Designing a minibinder for an ASCH domain-containing protein

The target is an ASCH domain-containing protein from Hyphomicrobiales.

Target sequence: MKQPWAELILLGRKTIEVRSWPTDFRGPLILHTGKKPELEALFRYPDIDASYLGGFVGVAELVNVELFTHASWSRLRSEHMVPGPMPGEAFGWRFRHVRRLKRPVDASGSLKLFPVSENARQAMEF

Starting binder: MSEEERVRRAFRRLYESARELVRRGIPLSEAAKYPLATPEDRELAERFLKRYRGHPEVIKEMRRRALEELQ

Co-folded model of the target and the binder:
Amino acid sequence: MKQPWAELILLGRKTIEVRSWPTDFRGPLILHTGKKPELEALFRYPDIDASYLGGFVGVAELVNVELFTHASWSRLRSEHMVPGPMPGEAFGWRFRHVRRLKRPVDASGSLKLFPVSENARQAMEF
Amino acid sequence: MSEEERVRRAFRRLYESARELVRRGIPLSEAAKYPLATPEDRELAERFLKRYRGHPEVIKEMRRRALEELQ
């Protein structure tokens, strides 16, 4: 995902990520920041430190995936933080139990989903 | 005009653009369609952010300078 959204999840200010696809996976996911930020969003939140780009920054537990309706989109706006009308088919990926890495880990982000494996968990410092 | 001043102006225009897009309810992903933040402004800002990746103190100072004139 792009900054500043990963940092907003780590801070607990954003608890729902919006995706156009669902998943049956539940459990810990690696929060990966892309090398290219979403600039206007970054400047919308000048109070956060979203300077790290292009790697792993933390872990959050994916606890629920729900299809938005127009009603739930509006009701949950403070949690997904996306201004404007609901996009086409949109799924809310709800995260809890966020943990920031002690040090970010540089990594390319070609995968759509970064599950935490046992070996990856052992390599990460919190 | 100095490179530092060009970056400061680009940051300011991006702040103004972000505020206006939120006010209008326009998705921030469509920001390139609006004149307050030009492609040049985006390029300057992206270059600065990449150059000072992981140095929040440098980026925070530039943000502070860009916001001074918005108060």

Every structure and binding effect described here is computed, not measured.

What happens when binder helix 3 takes the changes E46A and L49S? Glu46 rests against the target's Leu39, and Leu49 against its Leu42.

Prediction: The pair greatly impairs binding, and no reliable pose emerges. Shorter side chains may leave the target's leucines uncovered, though neither change is tested alone.

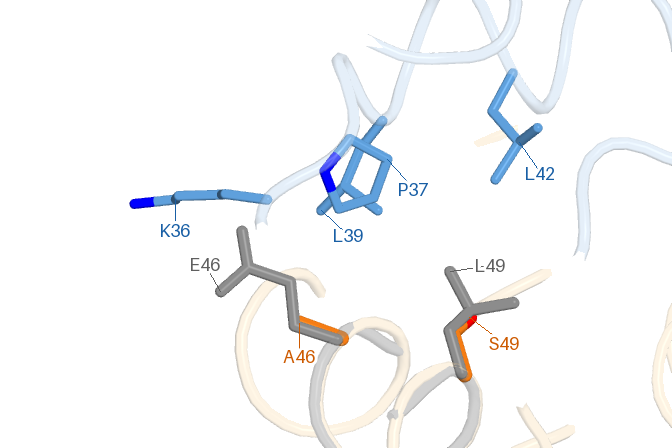
E46A and L49S near target Leu39 and Leu42, with old side chains gray, new ones orange and target residues blue. These views use one predicted model apiece and draw its polar contacts as dashes; the text counts only contacts that most of the models share.

What about E46R with R63K? Glu46 touches target Leu39, while Arg63, in helix 4, hydrogen-bonds to the target backbone at Pro46 and Ile48.

Prediction: Binding is impaired, and the binder's placement is uncertain. Lysine keeps the charge but lacks arginine's forked hydrogen-bonding group; the charge reversal at 46 could also matter.

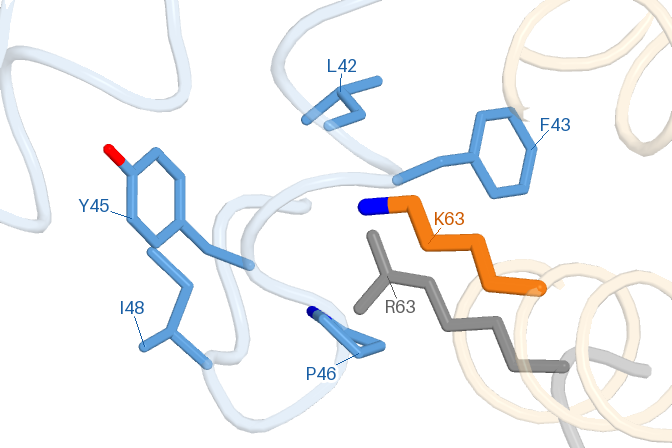
R63K beside target Pro46 and Ile48.

Binder Ala45, in helix 3, lies against target Phe43. How does A45L fare?

Prediction: It severely impairs binding. There is no dependable complex to inspect, but leucine is probably too bulky for this spot.

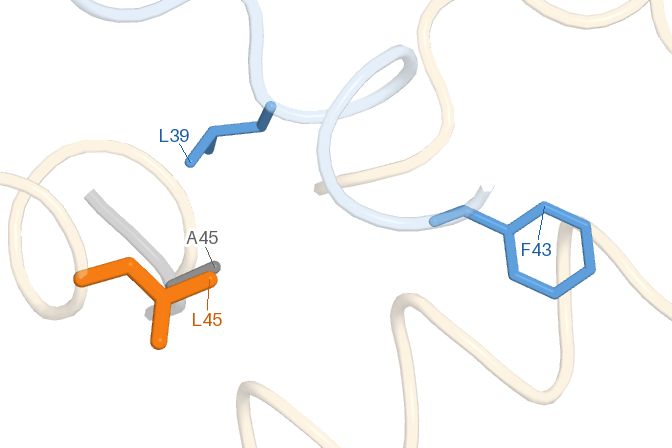
A45L near target Leu39 and Phe43.

Leu28, in binder helix 2, touches target Glu40 and Ala41, and Arg63 holds the target backbone. What do L28N and R63V do together?

Prediction: They impair binding, leaving no convincing pose. Valine cannot supply arginine's side-chain hydrogen bonds, and asparagine offers less nonpolar surface than leucine, so either may contribute.

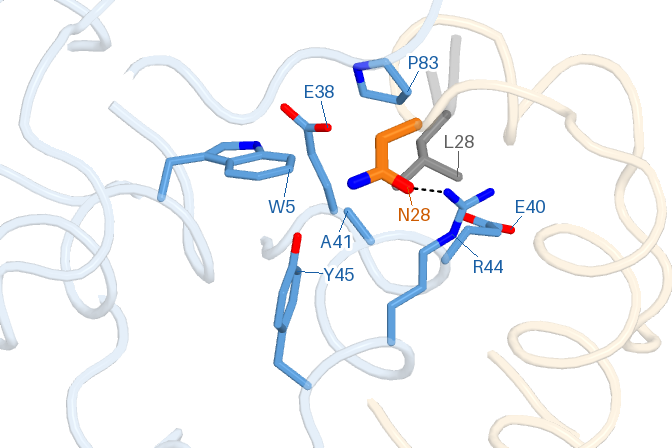
L28N near target Glu40, Ala41 and Arg44.

What if R63W alone replaces the arginine bonded to target Pro46 and Ile48?

Prediction: The change impairs binding, with the complex unresolved. A large ring presumably cannot stand in for arginine's bonds to backbone oxygens. The starting binder remains the best design so far.

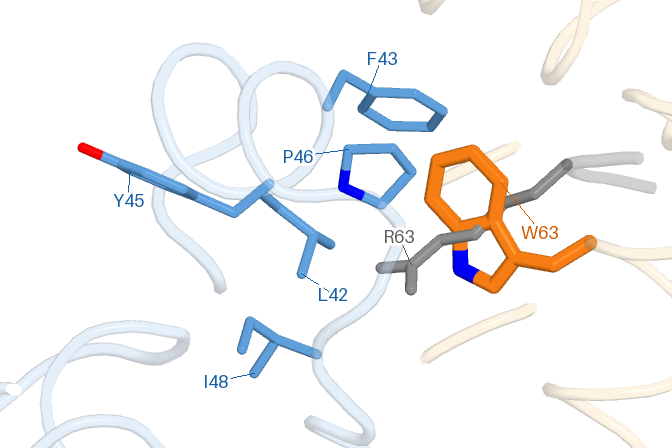
R63W beside target Tyr45, Pro46 and Ile48.

Ser29, in binder helix 2, only grazes target Glu38. What follows from S29E?

Prediction: It greatly improves binding and is carried forward. The binder shifts, and Glu29 meets target Pro83 and Gly84, hydrogen-bonding to the latter's backbone. Binder Leu28 also reaches Pro83, while Ala18 and Ala31 leave target Glu40. The longer side chain seems to anchor the binder to another target loop.

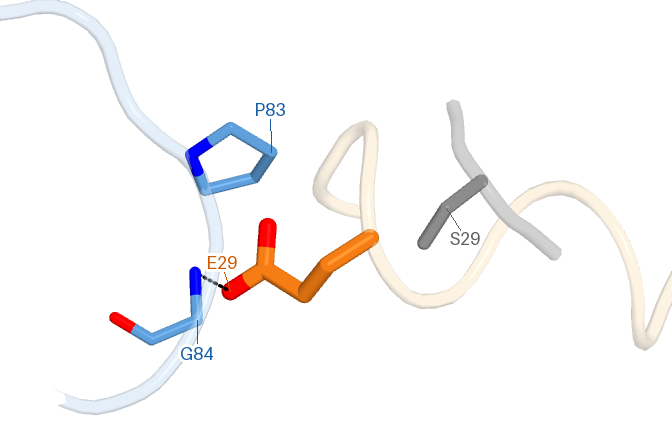
S29E with target Pro83 and Gly84.

Ala18, in binder helix 1, now sits against target Phe43 and Arg44. What does A18V bring?

Prediction: Binding is sharply impaired, and no trustworthy pose is found. Valine branches close to the backbone, which may crowd this contact or strain the helix.

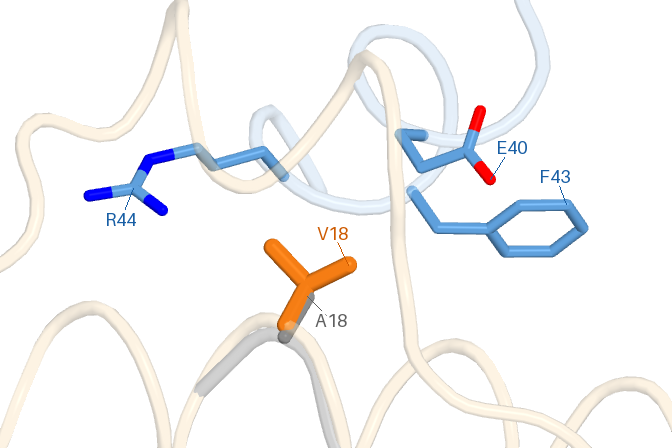
A18V near target Glu40, Phe43 and Arg44.

How about R53G with R63Y? The binder's loop residue Arg53 touches target Leu53 and the like-charged Lys35. Arg63 keeps its backbone bonds and also contacts target Asp49.

Prediction: This round heavily impairs binding, without a clear pose. Glycine may loosen the loop, and tyrosine is unlikely to reproduce arginine's hydrogen bonds.

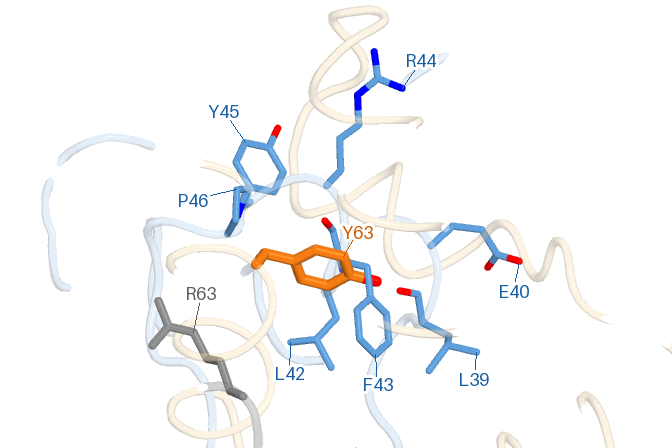
R63Y near target Leu42, Phe43 and Pro46.

And if those same arginines, with the same contacts, become acids through R53D and R63E?

Prediction: Binding is greatly impaired, and the binder cannot be placed reliably. An acid might seem suited to target Lys35, but glutamate at 63 would face backbone oxygens and target Asp49, a plausible source of repulsion.

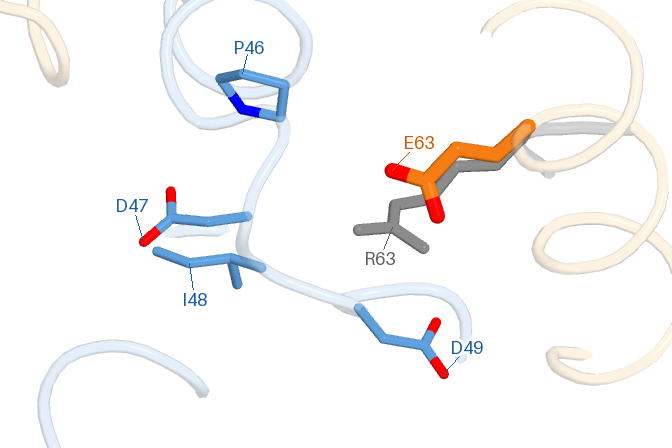
R63E beside target Pro46, Ile48 and Asp49.

Binder Leu28 now nestles among target Trp5, Glu40, Ala41, Arg44 and Pro83, and Ile59, in helix 4, touches target Ser51. What comes of L28N with I59M?

Prediction: Together they strongly impair binding. Asn28 keeps only target Arg44, adding a hydrogen bond to it, while Met59 still touches Ser51. Lost packing around position 28 is a likely cause, though helix 4 also sheds contacts with target Tyr52 and Asp49.

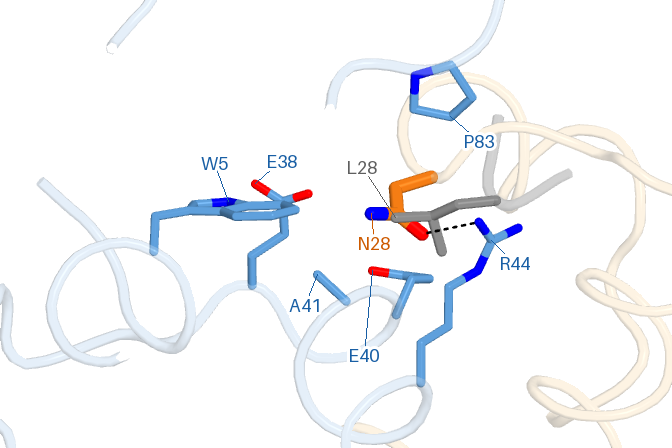
L28N among target Trp5, Arg44 and Pro83.

What should we expect from L49R and I59V? Binder Leu49 now just brushes target Pro37, Leu39, Leu42 and Leu53, and Ile59 leans on target Ser51.

Prediction: They impair binding badly, and no credible pose results. A charge may sit poorly beside that nonpolar patch, and valine may fall short of Ser51.

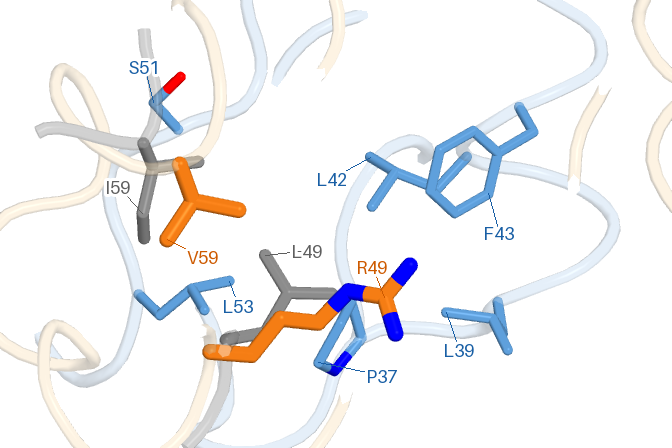
L49R and I59V near target Leu39, Leu42 and Ser51.

Return to binder Ala18, against target Phe43 and Arg44. How does A18K behave?

Prediction: It impairs binding, though less than valine does. Lysine keeps both contacts and adds a salt bridge to target Glu40. Its flexible chain may fit more easily than a branched one, yet the bridge apparently does not repay the added bulk.

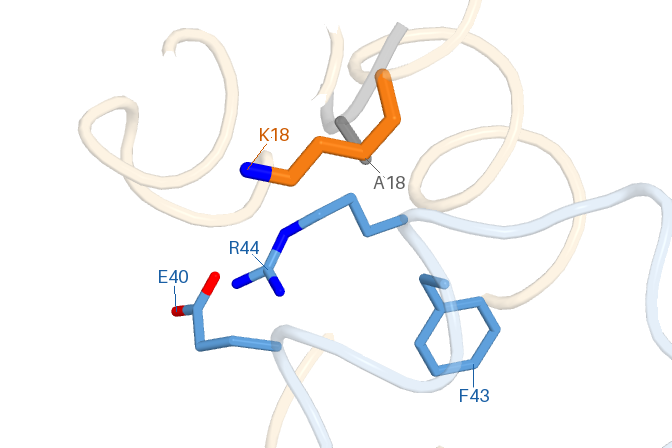
A18K with target Glu40, Phe43 and Arg44.

Binder Arg63 bonds to the target backbone and touches target Asp49. What is the effect of R63L?

Prediction: Binding is severely impaired. Leu63 settles against target Phe43 and Pro46, but the binder moves, parting Leu28 from target Pro83 and Ala45 from Phe43. Nonpolar contact seems a poor substitute for hydrogen bonds that position the helix.

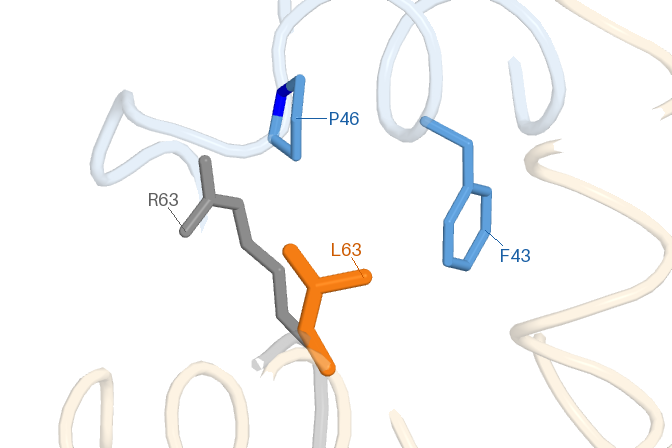
R63L with target Phe43 and Pro46.

Further along helix 4, binder Leu67 covers target Pro46. Where does L67D lead?

Prediction: It greatly impairs binding. Asp67 finds no lasting partner, and the binder shifts, gaining contacts with target Glu40 but losing others. Proline's nonpolar ring probably needs a nonpolar neighbor.

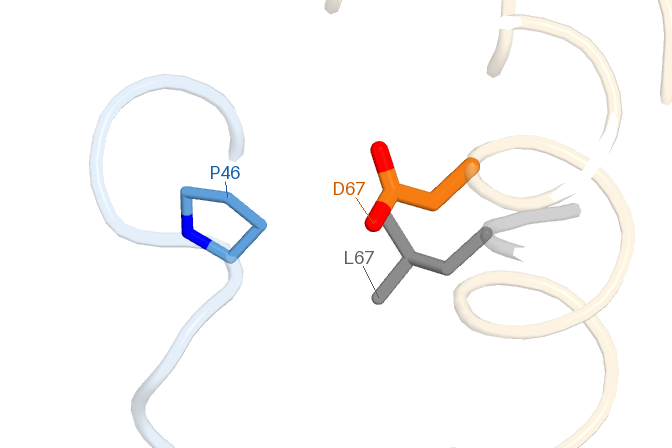
L67D beside target Pro46.

Tyr15, in binder helix 1, lies against target Phe43 and Pro46, while Ala31, in helix 2, has no consistent contact. What do Y15F and A31Q do?

Prediction: They improve binding, and both join S29E in the best design so far. Phe15 retains the ring's contacts, suggesting the hydroxyl is dispensable, and Gln31 skims target Arg44. Binder Glu29 gains target Arg77 and a backbone-to-backbone bond with Gly84, and binder Leu36 bonds through its backbone to target Glu40. Arg63 lets go of target Pro46 and Asp49. This resettling may explain the gain, but neither change can be credited alone.

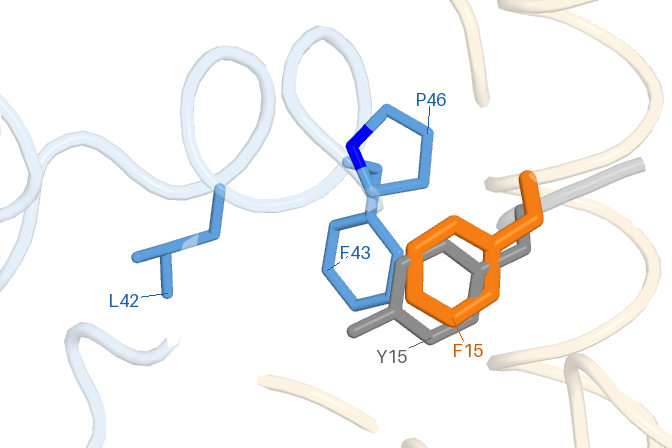
Y15F with target Leu42, Phe43 and Pro46.

What about P35H with P56L? Pro35, in a binder loop, lightly touches target Glu40; Pro56, in helix 4, rests on target Ser51 and Tyr52.

Prediction: The pair sharply impairs binding and leaves the pose in doubt. Proline restricts the backbone, so either replacement could disturb the binder's local shape.

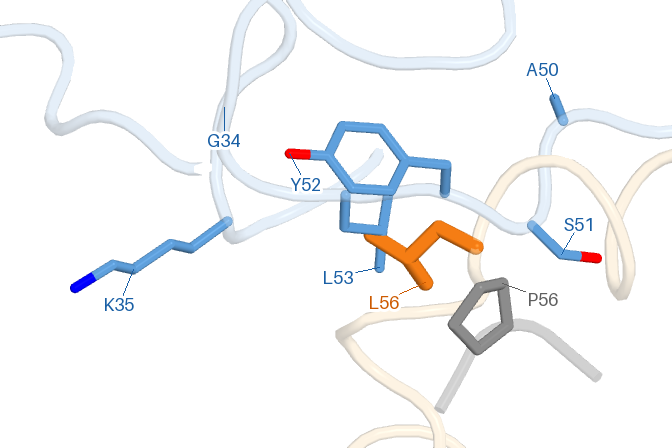
P56L near target Ser51 and Tyr52.

Binder Ile59 contacts target Ser51, and Arg63 now bonds to the target backbone at Leu42, Tyr45 and Ile48. How do I59H and R63L fare?

Prediction: Binding is greatly impaired. His59 moves to target Leu53 and Leu63 to Ser51, while binder Arg42 loses its packing with target Leu39. The missing backbone bonds probably matter, as with R63L alone.

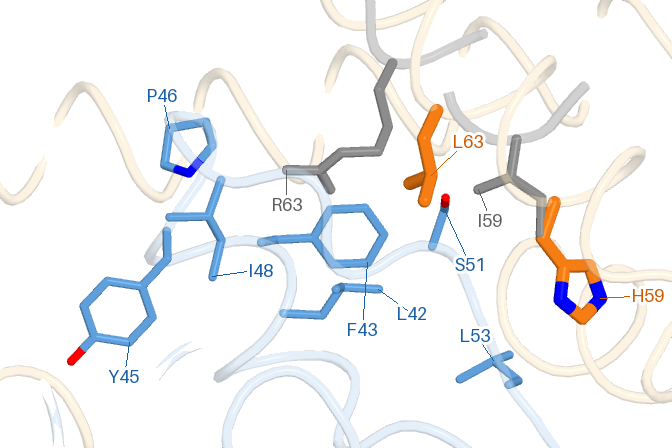
I59H and R63L near target Ile48, Ser51 and Leu53.

The best design overall carries Y15F, S29E and A31Q, and is predicted to bind far better than the start: MSEEERVRRAFRRLFESARELVRRGIPLEEQAKYPLATPEDRELAERFLKRYRGHPEVIKEMRRRALEELQ

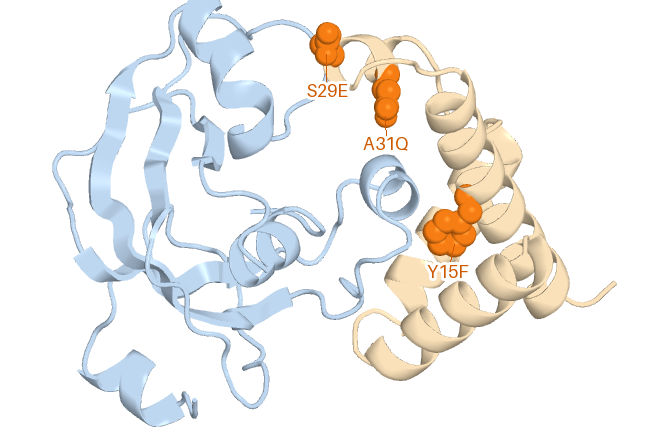
The final complex, with the target pale blue, the binder pale orange and the changed side chains as orange spheres.

So what does this target want? The predictions favor nonpolar cover for its Phe43 and Pro46, supplied by binder Phe11, Leu14, Phe15 and Leu67, with small alanines at 18 and 45. Around that patch they favor polar anchors: Glu29 reaching the target's Gly84, and Arg63 bonding to the backbone between target Leu42 and Ile48. The final model also pairs binder Arg42 and Lys60 with target Glu40 and Asp49, although no round tests those salt bridges.

The predictions argue against larger side chains at binder positions 18 and 45, an acid at 67, and replacing Arg63, which fares worse in every variant tried. Keeping Leu28, Pro35, Glu46, Leu49, Arg53, Pro56 and Ile59 also looks prudent, but that evidence comes only from paired changes.